# Editing a minibinder against an SCO family protein

The target was an SCO family protein, or possibly one domain of it.

Target sequence: MAMFFLVLWLAAVPAAGQDAGVEVGSEVPDFTLVDQDSRSVSLKAFRGKVVLVTFLYTKCPFPDKCPMIAQKLGQTRELIDSLKDGRKEFQVISITLDPERDTPEALKAYARGNDKAFPNWTFLTGKPEQIARVTALFGVVYWKEKGIIEHNLRTAIIDRKGRLHTLLRGSDWKAGEIAARIKAVLEQKS

The starting design was a mostly helical minibinder of 63 residues: SVRERHRQDLAALGLLALLNAVTAAGDSPENVAEIAALRKILRPMMEESDKPAVDTPEELARQ

The predicted pose of the binder on its target:
Amino acid sequence: MAMFFLVLWLAAVPAAGQDAGVEVGSEVPDFTLVDQDSRSVSLKAFRGKVVLVTFLYTKCPFPDKCPMIAQKLGQTRELIDSLKDGRKEFQVISITLDPERDTPEALKAYARGNDKAFPNWTFLTGKPEQIARVTALFGVVYWKEKGIIEHNLRTAIIDRKGRLHTLLRGSDWKAGEIAARIKAVLEQKS
Amino acid sequence: SVRERHRQDLAALGLLALLNAVTAAGDSPENVAEIAALRKILRPMMEESDKPAVDTPEELARQ
């Protein structure tokens, strides 16, 4: 019974297979989610900017995971904001893995409480199926287990044309290294 | 070949998107046990794939 349903379910979810293939160098398929101010936000709204995409959830209990990554992102943003036009041409996007608990209001409170309420830092939530599709574009797997969300770590740099330029796996990166990559992408001519 | 690797990567991402979609859909008791068994199989594979690496067009072309 269970194996039969899983096979039929695989056949009945062709959209998941269609959306699974963002190749480095290719345009990231557009998506629309909801930000911390309850506004509809599409990835293509950031064309012309270099975009740094990460994933989190506000109730992560591990200080050496989501909070440490968020700290490194803050350092990265600060370095880029110090460049001429950097703040205007650079965007951070943090997408929740826990849309059921991370409402727009929860994301807004999180940003304010953790000193991450900046104009160029957007926090996104949405329907669970939207989150499942967007996470797969970046190779993120996640699931809830005993109140904790298990997930792998991905950080993506999207260029001004909306193409996936850099995909970082894991958390063993330094803010200075990522800022240098972002600066180089900001300086690319189309 | 690069084409064969690309097709294999797309197939793996397709399964990944399906796993995420099943997780997003599931509070059903029948699905919970199946999902838990699948996660035990996929967790060590996910952790291996999460080892530090940087993918850019130039880096992938060298491989």

The site centred on the target's strands, including V141 to E145 and L164 to R169, with neighbouring loops and helices. It offered a mix of hydrophobic and charged side chains.

All structures and binding effects here were computed, not measured. Each variant was made from the template, the best design so far. The first template had no reliably modelled position on the target, so its contacts were unknown.

## R39Y, R43K and A53R

The first variant replaced two arginines in the binder's second helix and added one to its short strand. It was predicted to bind more weakly than the template. No dependable complex emerged to explain why.

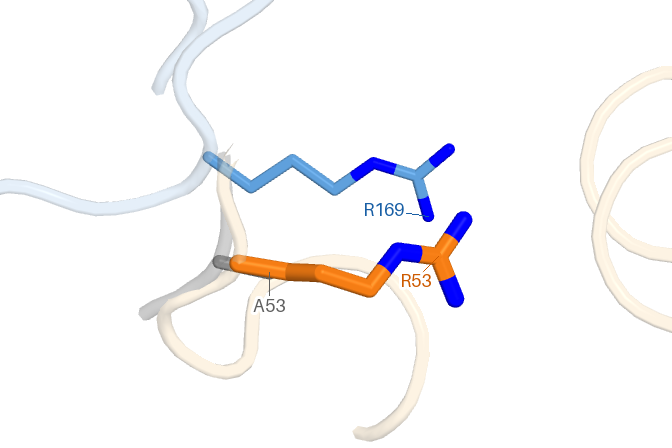
Binder edit A53R near target R169, with the old side chain gray, the new one orange and the target blue. Throughout, dashed lines are the polar contacts of just the one model drawn; the text goes by what most predictions agree on, which may be fewer bonds.

## L16N, A21F and S49A

The binder's first helix traded a leucine for polar asparagine and an alanine for phenylalanine, while its second lost a serine hydroxyl. Predicted binding weakened, and the binder's placement remained uncertain.

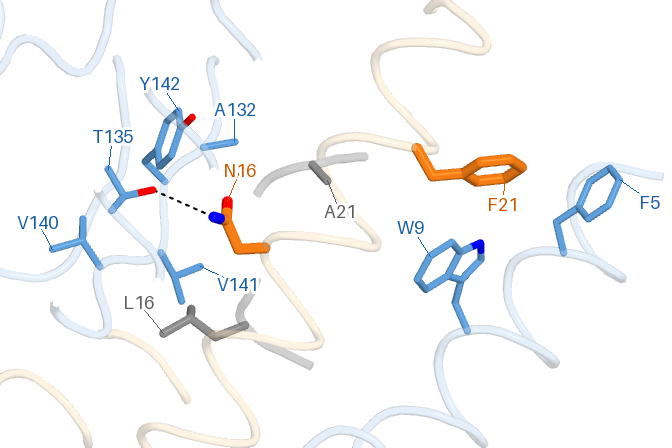
Binder edits L16N and A21F, with target residues including F5, W9 and V141.

## L13I, R39Y and A53D

Here binder L13 became its isomer isoleucine, R39 became tyrosine, and the strand gained a negative charge. The variant was expected to bind more weakly, with no trustworthy contacts to suggest a cause.

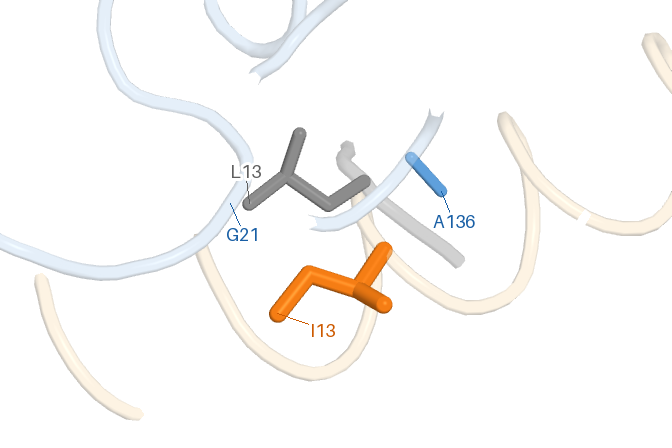
Binder edit L13I near target G21 and A136, with the old binder overlaid on the new pose.

## L13D, T23D and T56N

Two aspartates entered the binder's first helix, and a loop threonine became asparagine. The prediction was for weaker binding. Aspartate tends to destabilize helices, a possible cost, though no reliable pose supported that explanation.

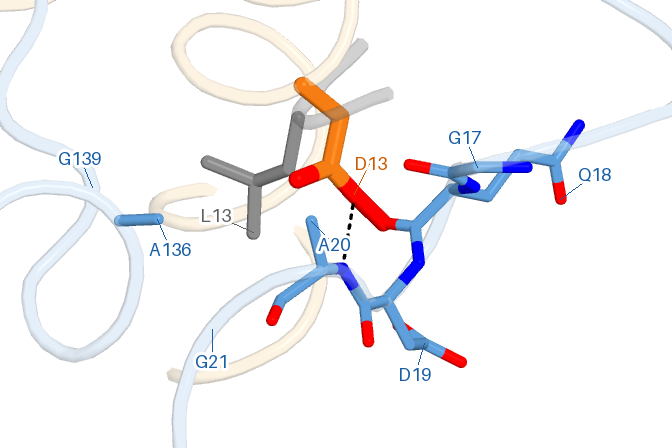
Binder edit L13D among target G17 to G21, A136 and G139.

## L13S, E34Q and R39L

These edits shrank binder L13 to serine and removed two charges from the second helix. Modelled binding was weaker, and the complex was again too uncertain to interpret.

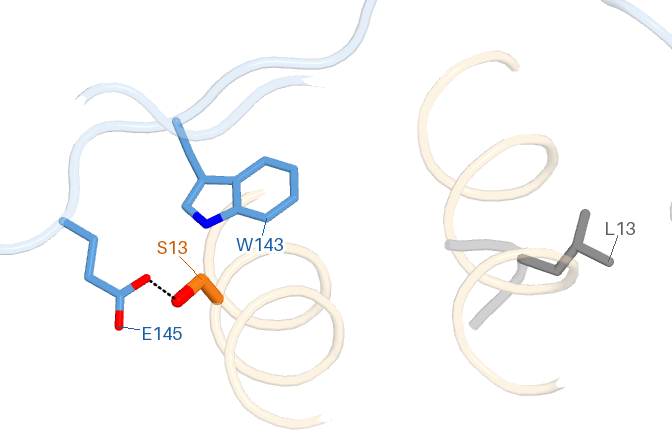
Binder edit L13S with target W143 and E145, the old binder superimposed on the new pose.

## A17F, N20F and R39D

Two phenylalanines went into the binder's first helix, and the charge at position 39 was reversed. This variant was predicted to bind more weakly. The added aromatic surface did not yield a well-defined complex.

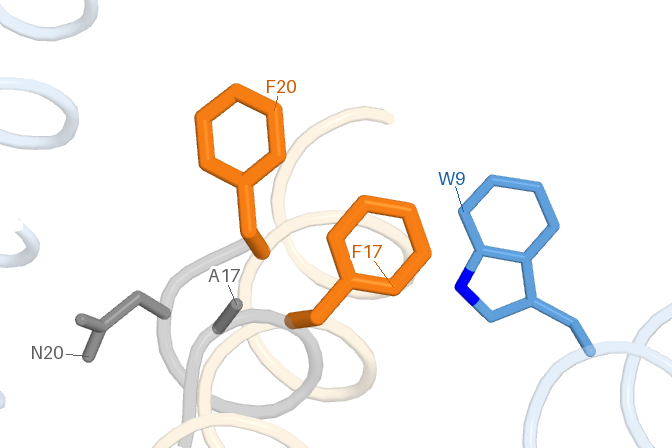
Binder edits N20F and A17F near target W9, with the old binder overlaid on the new pose.

## A17D, E30R and S49G

The binder's first helix gained an aspartate, while its second took a charge reversal and a glycine. The variant was predicted to bind far more tightly and became the template, carrying all three edits forward.

The binder now had a credible position on the target. Yet its D17 only grazed target A16, and its R30 and G49 made no consistent contact, so direct interactions did not explain the gain. The edits may have changed the binder's shape or charge balance, but none could be credited alone.

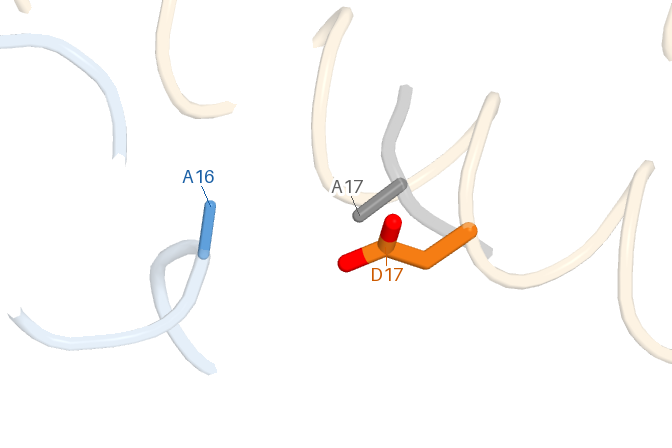
Binder edit A17D beside target A16, with the old binder superimposed on the new pose.

## G14L, L18D and A53Q

In the new template, binder G14 brushed target A16, and binder L18 rested against target W9. Binder A53 lay against target R169, their backbones hydrogen bonded. Changing the three to leucine, aspartate and glutamine made predicted binding far weaker.

The variant could no longer be placed reliably. A charged aspartate would be a poor substitute for leucine against a tryptophan ring, although either enlarged side chain might also have interfered.

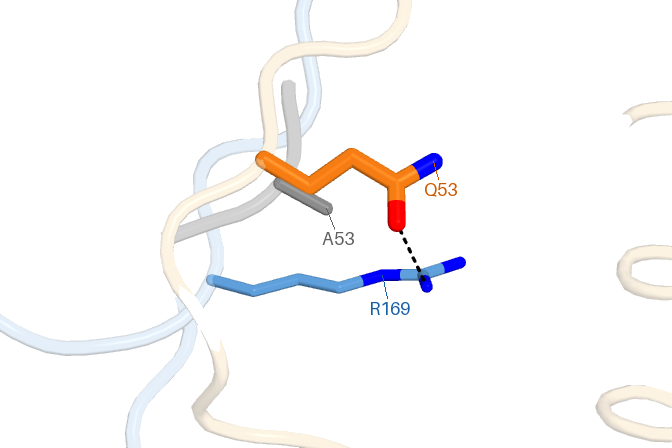
Binder edit A53Q beside target R169.

## L18A, L38N and A53L

This variant shortened binder L18, the partner of target W9, and enlarged binder A53 beside target R169. Binder L38, which had no lasting target contact, became asparagine. The design was expected to bind much more weakly.

No clear pose survived. Removing two leucines may have cost hydrophobic packing both at the interface and within the binder.

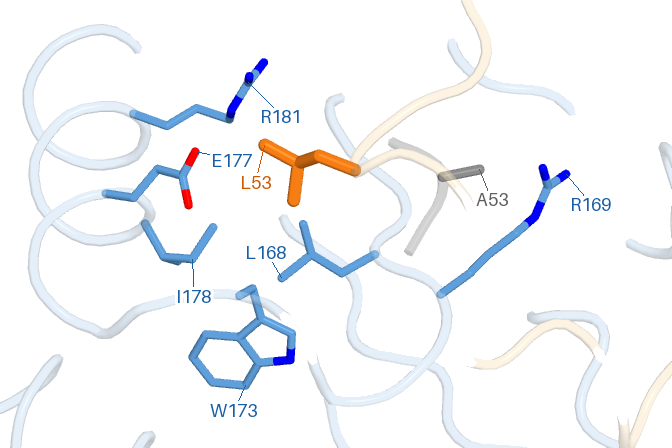
Binder edit A53L, with target residues including L168, R169 and W173.

## T23E, A37E and V54T

Glutamates replaced binder T23 and A37, neither in steady contact with the target. Threonine replaced binder V54, which sat against target L168 and R181. The variant was predicted to bind more tightly, and all three edits passed into the template.

Binder T54 kept the same partners, and the glutamates remained unengaged. Elsewhere, the backbone of binder G49 gained a hydrogen bond to target R154, while binder D50 settled against target N152 and hydrogen bonded to the backbone of target L153. Binder E48 lost its salt bridge to target R154 and its contact with target G170.

Threonine has valine's branched shape but adds a hydroxyl, which may suit a spot between leucine and arginine. Its contribution was not separated from that of the glutamates.

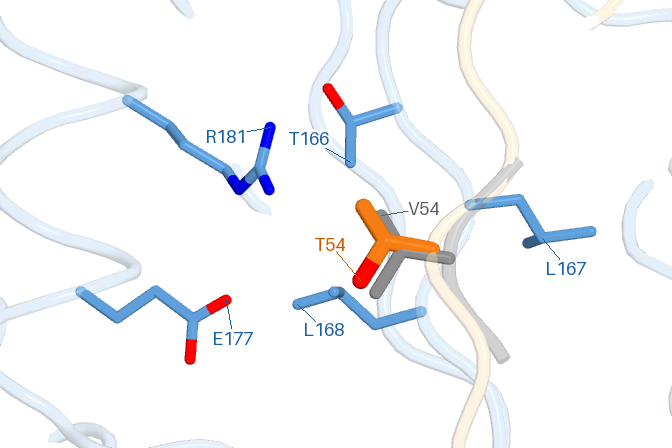
Binder edit V54T, with target residues including L168, E177 and R181.

## E34I, A53T and P57A

Binder E34, which skimmed target F5, became isoleucine, and binder A53, against target R169, became threonine. Alanine replaced binder P57, which nestled among target V24, G25 and H165. Together, the edits weakened predicted binding.

Binder I34 only brushed target L6. Binder T53 kept the backbone bond to target R169 but lost the packing, and binder A57 exchanged proline's packing for a backbone hydrogen bond to target H165. Binder L60 gained contact with target E23, but binder L13, G49 and D50 lost contacts with target V141, R154 and N152, respectively. The new interactions apparently could not repay a looser fit.

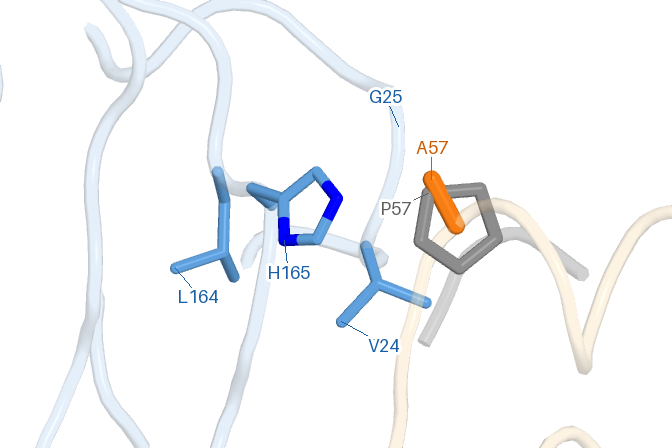
Binder edit P57A among target V24, G25, L164 and H165.

## E34K, L38R and A53Q

Positive charges replaced binder E34, at the fringe of target F5, and binder L38, which had no regular target partner. Glutamine again replaced binder A53 beside target R169. Computed binding was far weaker.

The pose became uncertain. Every variant that enlarged A53 had lost ground, suggesting a preference for a small residue there, though other edits always came along.

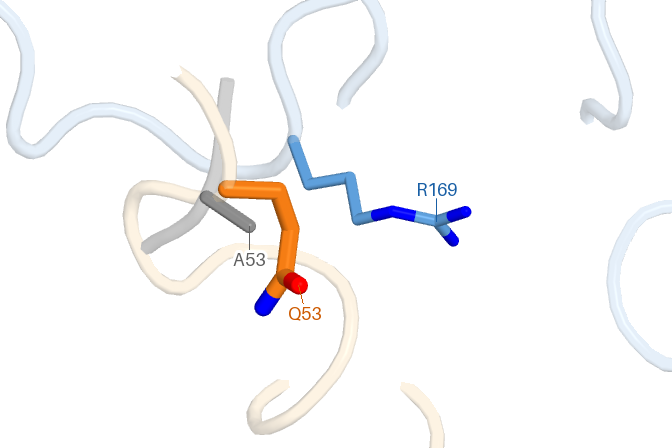
Binder edit A53Q next to target R169.

## L13V, L19F and R39H

Binder L13 lay on target A136, G139 and V141, and binder L19 on target W143. Binder R39 leaned on target W143 and E145, forming a salt bridge with the latter and a hydrogen bond to the backbone of target K144. With valine, phenylalanine and histidine in their places, the variant was predicted to bind far more weakly.

Its contacts could not be assigned. Histidine, shorter and mostly neutral, probably could not do arginine's several jobs, and resizing the leucines may have spoiled their fit.

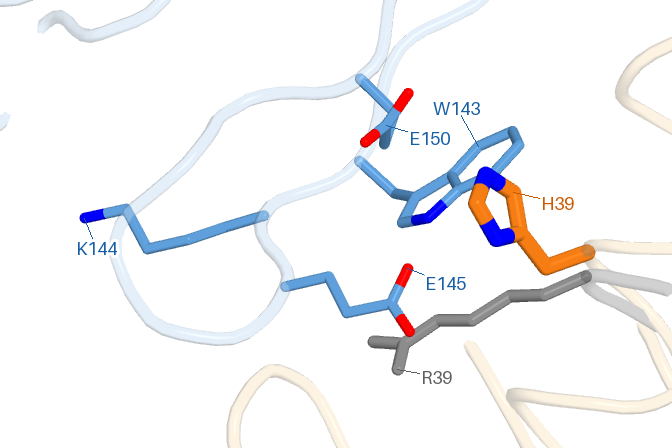
Binder edit R39H near target W143, K144, E145 and E150, with the variant overlaid on the template's pose.

## E34F, G49D and D55Y

Binder E34 lightly touched target F5, and the backbone of binder G49 bonded to target R154. Binder D55 paired its backbone with target L167 and formed a salt bridge with target R169. Substituting phenylalanine, aspartate and tyrosine gave much weaker predicted binding.

The new contacts looked attractive and did not readily explain this. Binder F34 packed against target F5, and binder M46 reached target E150. Binder D49 hydrogen bonded to target N152 and formed salt bridges with target R154 and R169. Binder Y55 kept the backbone pairing and met target R169 through packing and a hydrogen bond.

However, the salt bridge at binder position 55 was gone, as was the one from binder D50 to target R154. Binder T54 and P57 also lost contact with target R181 and G25, respectively. The additions may have displaced a better arrangement.

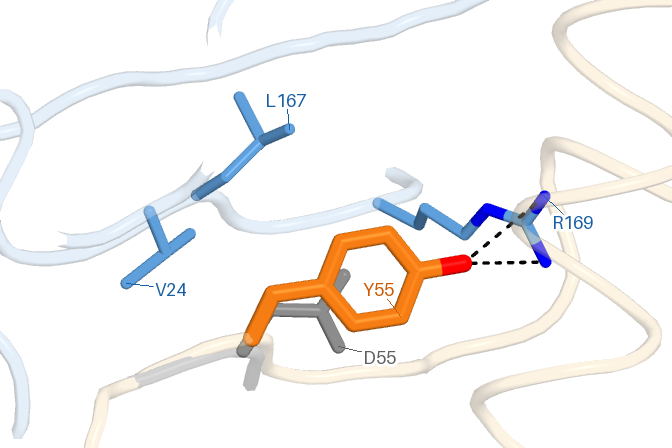
Binder edit D55Y with target V24, L167 and R169.

## D9H, L42F and R43I

Histidine replaced binder D9, which formed salt bridges with target R154 and R169. Phenylalanine and isoleucine replaced binder L42 and R43, both against target W143, with the arginine also pairing with target E145. The variant was expected to bind far more weakly.

It had no dependable placement. Losing complementary charges in two regions was a likely cause, though the bulkier ring may have contributed.

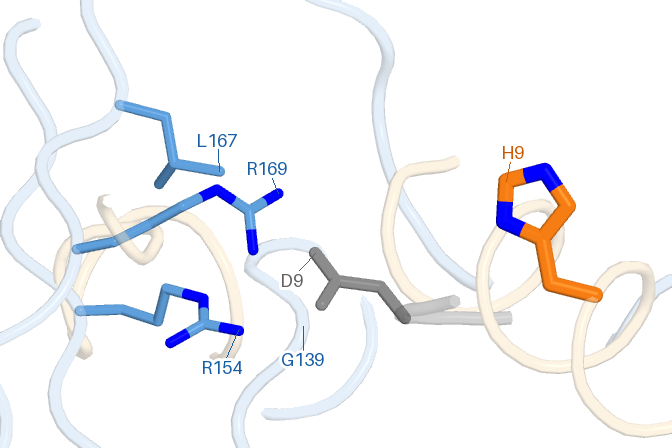
Binder edit D9H near target G139, R154, L167 and R169, with the variant superimposed on the template's pose.

## A33G, L38F and R43F

Binder A33 and L38, neither a consistent target contact, became glycine and phenylalanine. Another phenylalanine replaced binder R43, the partner of target W143 and E145. Predicted binding fell steeply.

No convincing complex remained. Phenylalanine, like isoleucine before it, could not supply arginine's salt bridge, which may explain both results. Glycine might also have loosened the helix.

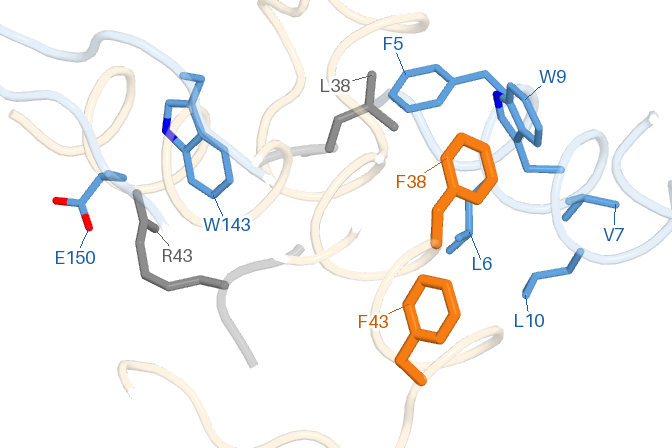
Binder edits L38F and R43F overlaid on the template's pose, with target residues including L6, W9 and W143.

## L10F, L15K and K51E

Binder L10, which grazed target A20 and G21, became phenylalanine, and binder L15, without a steady target partner, became lysine. Binder K51, just touching target R169, became glutamate. This variant was predicted to bind much more weakly.

Its position was unresolved, and the faint original contacts did not account for the loss. Replacing the leucines may have disturbed the binder's own fold.

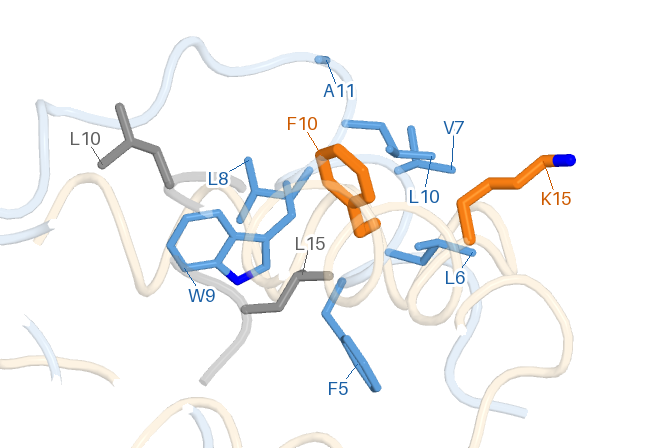
Binder edits L15K and L10F overlaid on the template's pose, with target F5 to A11.

## The final design and what the target wants

The best design carried A17D, T23E, E30R, A37E, S49G and V54T, and was predicted to bind far more tightly than the start.

Final sequence: SVRERHRQDLAALGLLDLLNAVEAAGDSPRNVAEIAELRKILRPMMEEGDKPATDTPEELARQ

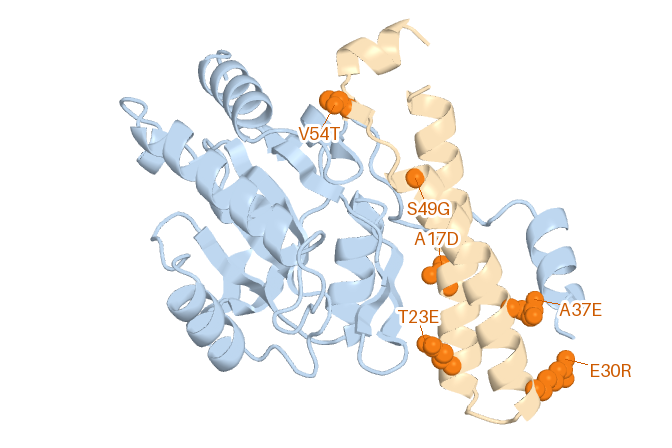
The final complex, with the target pale blue, the binder pale orange and side chains that differ from the start as orange spheres.

The predictions favored aliphatic packing flanked by matched charges. Binder L13, L16 and M46 covered target V141, binder L19, L42 and M46 surrounded target W143, and binder L18 and I41 met target W9 and L6, respectively. Arginines at binder positions 39 and 43 combined packing against target W143 with salt bridges to target E145. Aspartates at binder positions 9, 50 and 55 answered the positive patch formed by target R154 and R169.

They also favored a short binder strand whose backbone paired with target L167 and R169. In the best design, this stretch of the binder had a small alanine at 53 and threonine at 54, with glycine at 49 before it and proline at 57 after it, tucked against target V24, G25 and H165.

The predictions argued against removing the paired charges, enlarging binder A53, or swapping helical leucines for polar or aromatic residues, even those with little target contact. Extra contacts alone did not ensure tighter modelled binding. Because the edits always came in groups, each preference at a single position remained an inference.